# Substitutions in an antibody Fv against a cold-shock domain protein

The target was a cold-shock domain (CSD) protein from Lentilactobacillus: MLYGTIKTYNAKNGFGFIDQDEGDTLFFFKNAFHEEDYRRIQPGAKVSFVVVEGQKGPQAAKGQIVDD

The starting binder was an antibody Fv: VH: QVQLVQSGAEVKKPGSSVKVSCKASGYGFSQLLISWVRQAPGQGLEYLGYIIVPVSYANYNEKFKGRVTITADKSTSTAYMELSSLRSEDTAVYYCARRHVFGPKGPNSLVWGQGTMVTVSS VL: DVVMTQSPLSLPVTLGQPASISCRSSQSLQSSNGYISLNWFQQRPGQSPRRLIYKGSNRASGVPDRFSGSGSGTDFTLKISRVEAEDVGVYYCMQDAQDIATFGQGTKLEIK

Structure prediction before any mutation:
Amino acid sequence: MLYGTIKTYNAKNGFGFIDQDEGDTLFFFKNAFHEEDYRRIQPGAKVSFVVVEGQKGPQAAKGQIVDD
Amino acid sequence: QVQLVQSGAEVKKPGSSVKVSCKASGYGFSQLLISWVRQAPGQGLEYLGYIIVPVSYANYNEKFKGRVTITADKSTSTAYMELSSLRSEDTAVYYCARRHVFGPKGPNSLVWGQGTMVTVSS
Amino acid sequence: DVVMTQSPLSLPVTLGQPASISCRSSQSLQSSNGYISLNWFQQRPGQSPRRLIYKGSNRASGVPDRFSGSGSGTDFTLKISRVEAEDVGVYYCMQDAQDIATFGQGTKLEIK
């Protein structure tokens, strides 16, 4: 399980970048998260996720908003 | 290893447009973020904008918004930067640079093209 | 826009001596989780730039360990512990904390 903070999110186009706690900035598609979480994806949100091999290379998956 | 090859030098008249190409060799063009940076003679680096190839999303430095267009053609693995309404102040070397957006193996995926000299003179 | 200010702009150094380059940003480059969006680039004469340091202090692959980056918040430093002839060039800091990156003015390192 990897952790990071949403750096940017383009809601219109459904993608963003995560500043990983350990690692470089990682691109994500919004479908890495469950649809009910889409409106909670915003800069500064803390997230957990995994990286899986996708058709276009490694991608974030199983994204969760980490609450306080 | 993806390498970048840019189109050749150009001489343009004020008021015209230039379109610089940046061809990526190897696998992974659809995984790239491609940035465009310029450097006027004897000056520092200036960021123009970028394109995120997998989503075809481009964004631009506000200074150049309205004059610059950045595109990508996945079928030829080529990104383009077009600058319109050229002025003498646009004389510069134009670089493309890329990184992988999907968390490449190792943090060292940043690679620069060789640069394209664009000279704007009457 | 985040303004990046380098000092010195010209840095003559004797071979084998240390060099230090400062970079100051108009806004914090450190995210709430400690991620530092500060990069250092080297441009040798007649060449394209290359990245030396990312995340404030991480060396890029193939960069000699005599190069080190440090700093946090708005104040950052690139150090070269022992300057070699191949280190001649212009050094730039760059922020990528914002959507559009900005560069410092550059520091020209010369051997005196």
């Amino acid at each position: 399980m990897l952790y990071g903070t949403i750096k940017t999110y383009n809601a219109k186009n459904g993608f963003g970048f995560i500043d990983q706690d350990e690692g470089d900035t990682l691109f994500f598609f919004k479908n890495a998260f469950h649809e009910e979480d889409y409106r909670r994806i915003q800069p500064g949100a803390k997230v957990s996720f995994v990286v899986v091999e996708g058709q276009k290379g490694p991608q974030a998956a199983k994204g969760q908003i980490v609450d306080d | 290893q993806v390498q970048l090859v840019q189109s050749g030098a150009e001489v343009k008249k004020p008021g015209s447009s230039v379109k610089v190409s940046c061809k990526a060799s190897g696998y992974g063009f659809s995984q790239l973020l491609i940035s465009w940076v310029r450097q006027a003679p004897g000056q520092g680096l200036e960021y123009l904008g970028y394109i995120i190839v997998p989503v075809s999303y481009a964004n631009y430095n506000e200074k150049f918004k309205g004059r610059v267009t950045i595109t990508a053609d996945k079928s030829t693995s080529t990104a383009y930067m077009e600058l319109s309404s050229l002025r003498s102040e646009d004389t510069a070397v134009y670089y493309c640079a890329r990184r992988h957006v999907f968390g490449p193996k190792g943090p060292n995926s940043l690679v620069w093209g060789q640069g394209t000299m664009v000279t704007v003179s009457s | 826009d985040v303004v990046m200010t380098q000092s010195p702009l010209s840095l003559p150094v004797t071979l084998g001596q240390p060099a230090s380059i400062s970079c100051r940003s108009s806004q914090s480059l450190q995210s709430s989780n400690g991620y530092i969006s500060l990069n250092w680039f080297q441009q040798r004469p007649g060449q394209s730039p290359r990245r030396l340091i990312y995340k404030g202090s991480n060396r890029a692959s193939g960069v000699p360990d005599r190069f080190s980056g440090s700093g946090s918040g708005t104040d950052f430093t690139l150090k070269i512990s022992r300057v070699e002839a191949e280190d001649v060039g212009v050094y730039y800091c760059m922020q990528d904390a914002q959507d559009i990156a900005t560069f410092g003015q550059g520091t020209k390192l010369e051997i005196k």

The site lay across the target's β-strands and adjoining loops. On one side, F15, F17, F27 and F29 formed an aromatic patch, flanked by K56, P58 and Q59. It was covered by VH I52, V55 and Y57 of CDR-H2 and by VH V101 and F102 of CDR-H3. On the other side, the VL loops met a polar surface that included T5, K7 and the acidic stretch from D19 to T25.

Binder residues are marked VH or VL, and all others belong to the target. Numbering is sequential along each chain. All structures and outcomes were computed, and none was confirmed by experiment. Each step was compared with the current lead, initially the starting design.

## Step 1: VL S31L

The substitution VL S31L, in CDR-L1, made no appreciable difference to the calculation and was not kept. Serine had only grazed D19, and leucine did the same, so the added hydrophobic bulk found little to cover. Nearby, hydrogen bonds from VL N33 to T5 and from VL Y35 to the T25 backbone disappeared without evident cost.

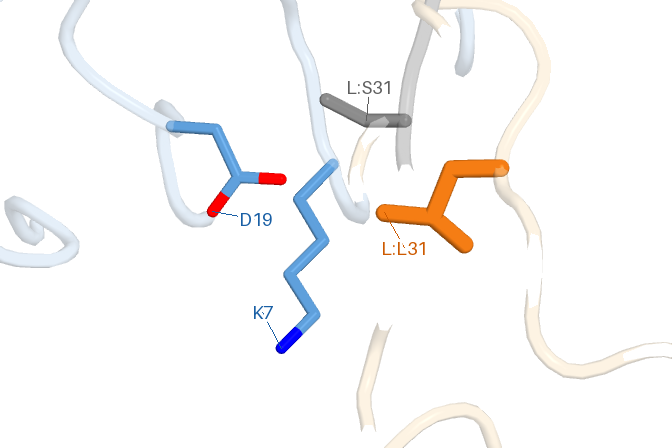
VL S31L beside K7 and D19, with the old side chain in gray, the new one in orange and target residues in blue. Only one of the repeated predictions is pictured each time, with dashes for its possible hydrogen bonds; some don't hold up in repeat predictions, and the text doesn't count them.

## Step 2: VH P54I and VH K105R

VH P54I in CDR-H2 and VH K105R in CDR-H3 were made together, and the calculation favored the pair, which gave the new lead. Proline had made only glancing contact with K56, whereas isoleucine packed against F27, F29 and K56. At VH 105, lysine had no consistent partner and arginine merely brushed Q20 and G23. The hydrogen bond from VL Y35 to the T25 backbone was lost.

Fuller coverage of the aromatic patch is a plausible explanation, but neither substitution was tested alone, so neither can be given the credit.

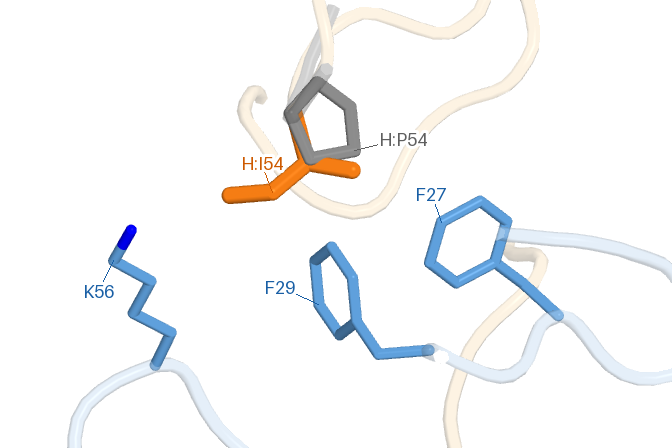
VH P54I with target residues F27, F29 and K56.

## Step 3: VH F102M

VH F102M, in CDR-H3, was favored by the calculation and carried forward. Phenylalanine had rested against F27, P58 and Q59, and methionine retained F27 and Q59. Meanwhile VH Q31 exchanged its hydrogen bond to the K56 backbone for packing against P58. VL Y35 gained contact with T5 and a hydrogen bond to D21, while losing one to T25.

Methionine reached no new partner, so its contacts alone do not explain the gain. Its flexible, unbranched chain may have fitted this edge of the patch more easily than a rigid ring.

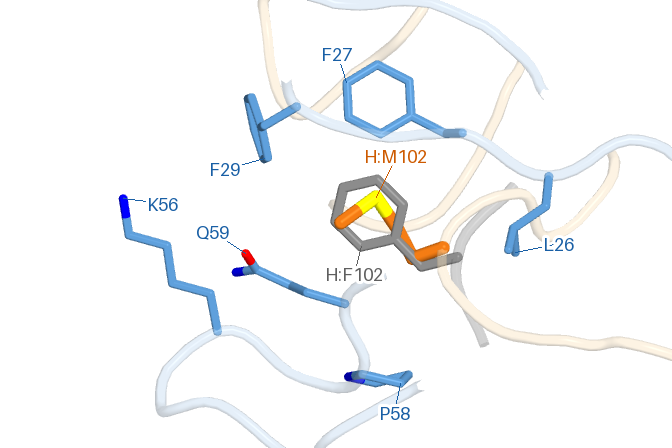
VH F102M among L26, F27, F29, K56, P58 and Q59 of the target.

## Step 4: VH V55I

The calculation disfavored VH V55I in CDR-H2, and valine stayed. Both side chains lay against F15, F27 and F29, so the extra carbon brought no additional partner. Across the interface, VL Y35 lost its packing with T5 and D21 and its hydrogen bond to D21. Valine may already have filled the space over the rings, with a larger residue disturbing how the Fv sat.

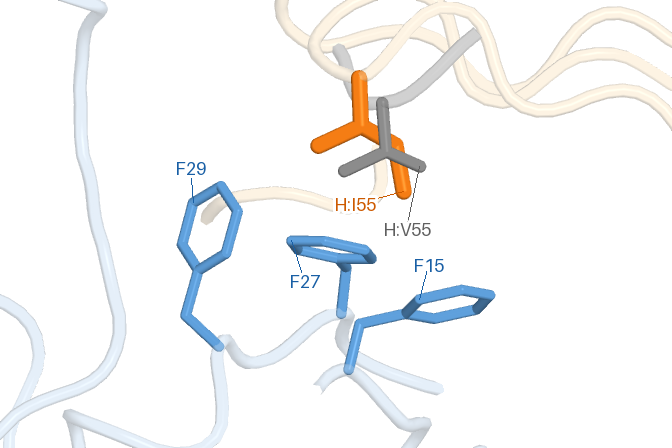
VH V55I with the target's F15, F27 and F29.

## Step 5: VH M102I

VH M102I was strongly disfavored, and the current lead kept its methionine. Isoleucine touched the same residues, F27 and Q59, although VH Q31 lost contact with P58. That small difference hardly accounts for so large a penalty. Shape is a possible cause: isoleucine branches next to the backbone and, like phenylalanine, is less adaptable than methionine. Hydrophobicity alone did not appear to satisfy this position.

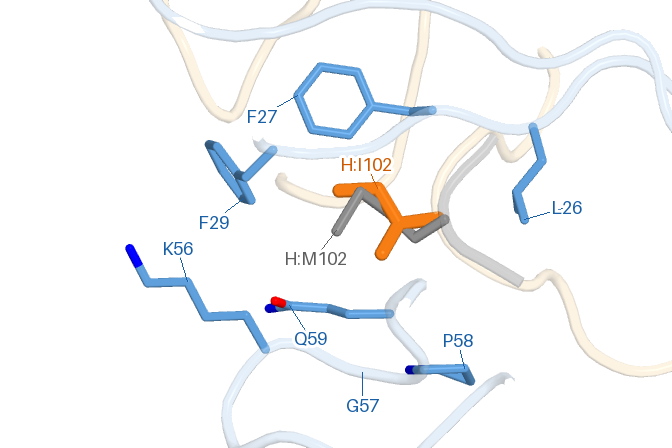
VH M102I with nearby target residues, including F27, P58 and Q59.

## Step 6: VL K55N

In CDR-L2, VL K55N was strongly disfavored by the calculation and was dropped. Lysine had donated hydrogen bonds to the backbone of Q20 and G23, while the shorter asparagine made no lasting contact. VL N33 gained a hydrogen bond to the D19 backbone, but VH L33 came away from F17, VL Y35 left T5, and VH R99 lost its bond to the T25 backbone.

Lysine probably suited this site through both reach and charge, placing an ammonium group among the carbonyl oxygens of an acidic segment.

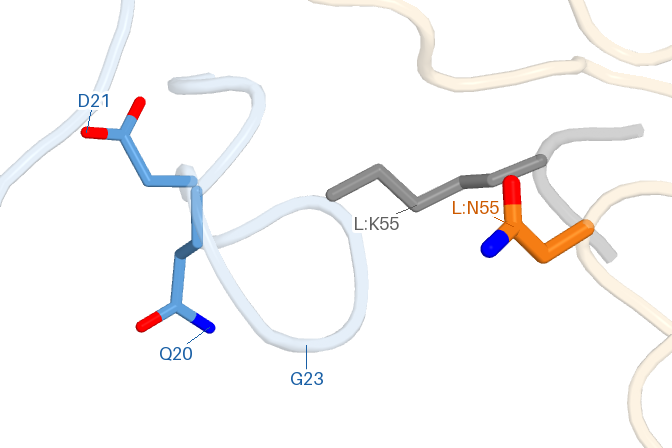
VL K55N beside target residues Q20, D21 and G23.

## Step 7: VL N33A

The calculation was indifferent to VL N33A in CDR-L1, so the current lead stood. Asparagine's hydrogen bond to the G44 backbone gave way to packing between alanine and T5, and VH R99 gained a hydrogen bond to T25. The G44 bond thus appeared dispensable, either because it offered little over bonding to water or because the new contacts compensated.

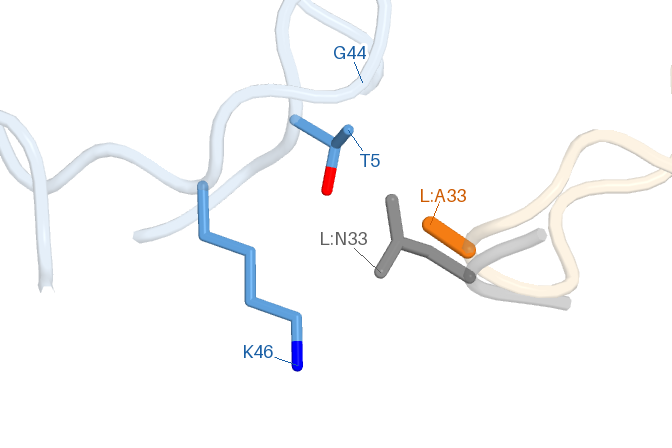
VL N33A with T5, G44 and K46 of the target.

## Step 8: VL N33L

VL N33L, at the same position, was disfavored and set aside. Leucine lay against G44 but could not replace the hydrogen bond to its backbone. Since alanine had surrendered that bond without penalty, the likelier difficulty was a bulky nonpolar group at a largely polar margin of the site.

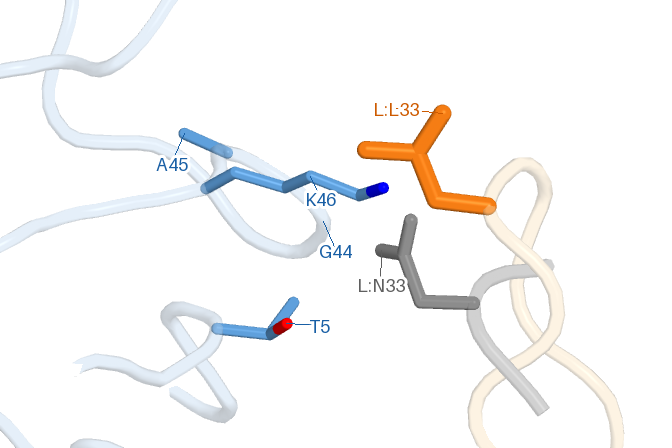
VL N33L near the target's T5, G44, A45 and K46.

## Step 9: VH P104Y

VH P104Y, in CDR-H3, came out about level with the current lead and was not adopted. Proline had packed against V51, whereas tyrosine only skimmed L26. VL Y35 also lost its contacts with T5 and D21. The large ring found no snug fit, yet the position tolerated it. The same VL Y35 contacts had been lost in step 4, which suggests that they alone did not explain the penalty there.

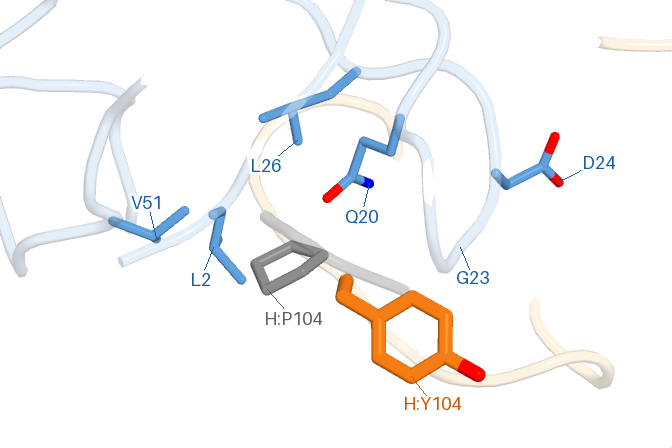
VH P104Y with surrounding target residues, including L2, L26 and V51.

## Step 10: VH I54Y and VH M102F

The combination of VH I54Y and VH M102F was strongly disfavored by the calculation, and neither was retained. At VH 54, isoleucine had covered F27 and F29, while tyrosine met F29 and K56. At VH 102, the restored phenylalanine added F29 and P58 to methionine's partners, F27 and Q59.

Two rigid rings converging on F29 may have crowded the patch. Step 3 had already placed phenylalanine below methionine, but the tyrosine's share of this penalty could not be separated.

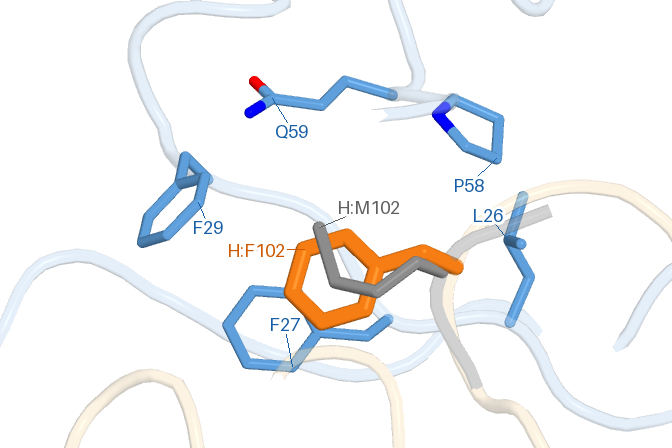
VH M102F with target residues L26, F27, F29, P58 and Q59.

## Step 11: VH V101Y and VL A97V

VH V101Y in CDR-H3, paired with VL A97V in CDR-L3, was strongly disfavored, leaving the current lead unchanged. Tyrosine preserved valine's packing against F17 and F27 and its main-chain hydrogen bond with F27. At VL 97, both residues scarcely reached K7. The losses lay elsewhere: VH Q31 parted from P58, VH V55 from F27, and VH R99 from the T25 backbone.

A large ring at the center of the interface could have displaced its neighbors, although a contribution from the VL substitution cannot be excluded.

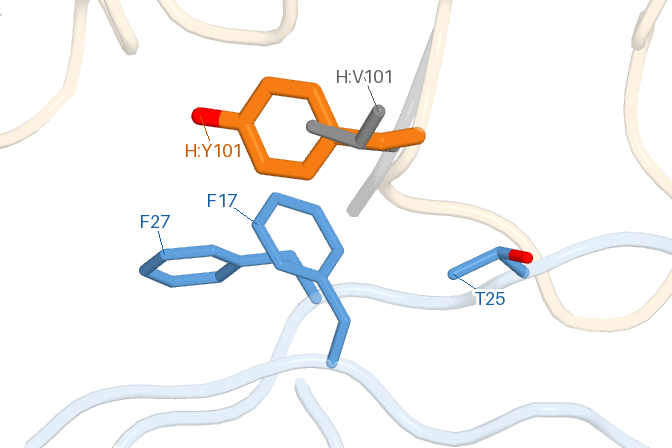
VH V101Y beside F17, T25 and F27 of the target.

## Step 12: VH R99L

The calculation strongly disfavored VH R99L in CDR-H3, and arginine was retained. Arginine had lain along D24 and T25, forming a salt bridge with the former and a hydrogen bond to the backbone of the latter. Leucine, shorter and uncharged, held no stable contact, and the Fv shifted on the target. VH Y57 picked up N13, but VH I52 lost F27, VH I54 lost F29 and VH V101 lost F17.

The arginine therefore seemed to act as a polar anchor that kept the hydrophobic residues aligned with the aromatic patch.

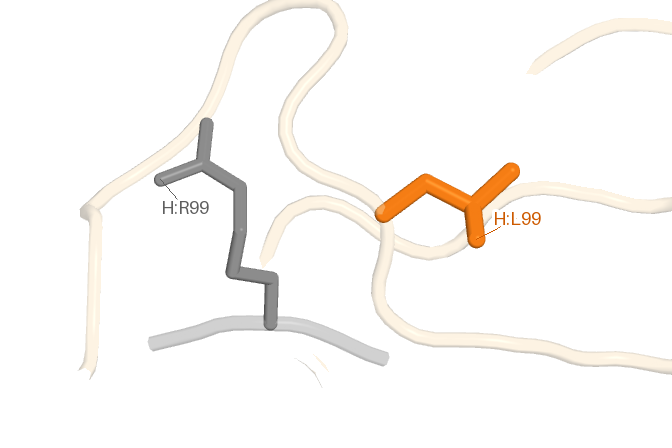
VH R99L, with the previous binder superimposed on the new pose and no target residue near enough to be drawn.

## Step 13: VH G103L

VH G103L, also in CDR-H3, was favored by the calculation and entered the current lead. Glycine had been in only marginal contact with L26 and P58. Leucine packed against P58, and VH R99 gained a hydrogen bond to T25. The new side chain probably buried nonpolar surface on the proline ring that glycine had left open, and it may also have restrained the loop.

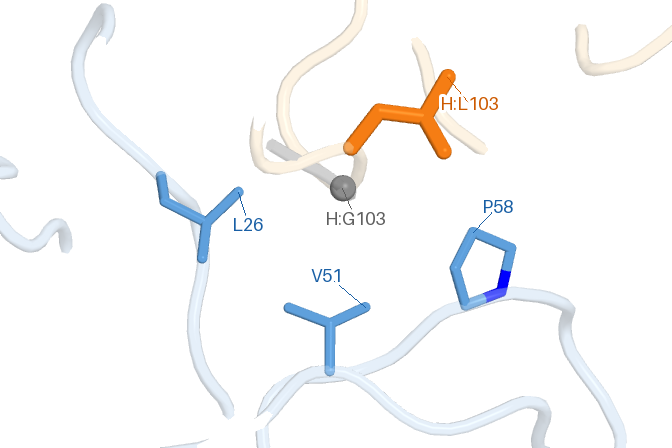
VH G103L with the target's L26, V51 and P58.

## Step 14: VH V101I

VH V101I was neither favored nor disfavored, and valine remained. Isoleucine kept the contacts with F17 and F27, including the main-chain hydrogen bond. Further along the loop, VH R105 gained packing with L2 and a backbone hydrogen bond to Q20, while VH L103 lost P58 and VH P104 lost L2. These exchanges may have balanced, with the loop absorbing a modest increase in size.

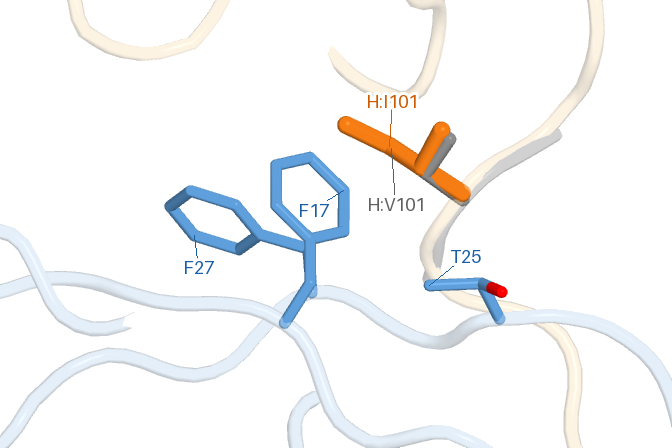
VH V101I with target residues F17, T25 and F27.

## Step 15: VL Y35F

VL Y35F, in CDR-L1, left the computed outcome essentially unchanged and was not carried forward. Tyrosine had rested against D19, and phenylalanine contacted T5, D19 and D21. The hydroxyl thus appeared unnecessary, consistent with the way its hydrogen bonds had come and gone in earlier steps. The broader packing brought no clear advantage.

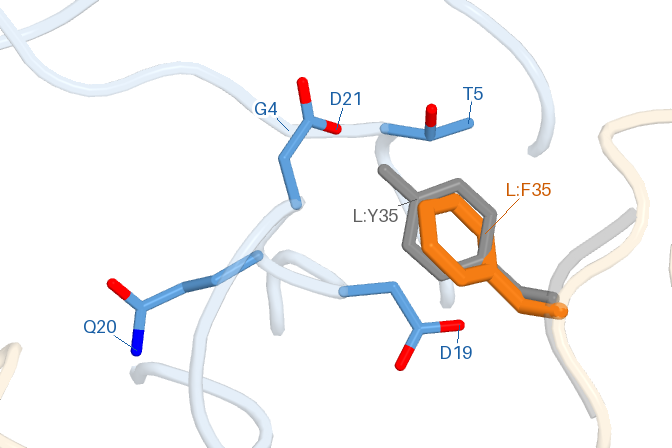
VL Y35F among G4, T5, D19, Q20 and D21 of the target.

## The resulting design

The best design overall was the lead from step 13, carrying VH P54I, F102M, G103L and K105R. The calculation strongly favored it over the start, and its interface was predicted with confidence.

Its sequence was: VH: QVQLVQSGAEVKKPGSSVKVSCKASGYGFSQLLISWVRQAPGQGLEYLGYIIVIVSYANYNEKFKGRVTITADKSTSTAYMELSSLRSEDTAVYYCARRHVMLPRGPNSLVWGQGTMVTVSS VL: DVVMTQSPLSLPVTLGQPASISCRSSQSLQSSNGYISLNWFQQRPGQSPRRLIYKGSNRASGVPDRFSGSGSGTDFTLKISRVEAEDVGVYYCMQDAQDIATFGQGTKLEIK

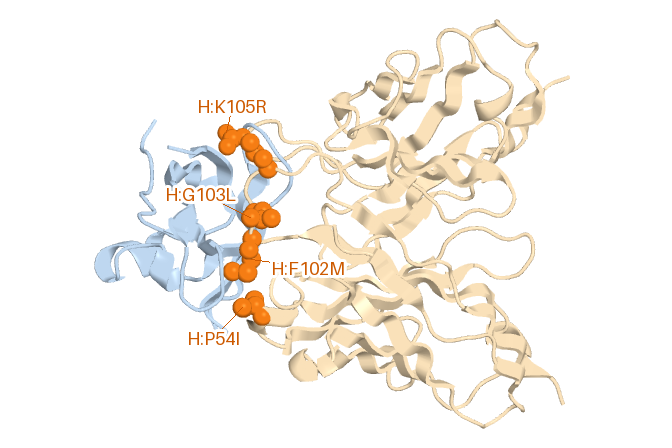
The final complex, with the target in pale blue, the binder in pale orange and the side chains that differ from the start as orange spheres.

## What this target wants from a binder

The predictions favored a largely aliphatic cover for the aromatic patch of F15, F17, F27 and F29. VH L33, I52, I54, V55 and V101 supplied it, assisted by VH Y57, and VH V101 also bonded to the F27 backbone. Toward P58 and Q59, flexible methionine was preferred at VH 102 and leucine over glycine at VH 103. Isoleucine at VH 54 was favored over proline in combination with arginine at VH 105.

Along the acidic stretch, the predictions favored long, positively charged side chains: VH R99 for D24 and T25, and VL K55 for the backbone of Q20, D21 and G23. In the final model, framework residue VL R51 also formed a salt bridge with D24. VL 31, VL 35 and VH 104 tolerated the replacements tried, as did VL 33 with alanine and VH 101 with isoleucine.

The calculation argued against replacing either VH R99 or VL K55 with a shorter neutral residue, enlarging VH V55, or placing isoleucine at VH 102 or leucine at VL 33. Tyrosine at VH 54 or VH 101 also warrants caution, although each was tested only alongside another substitution.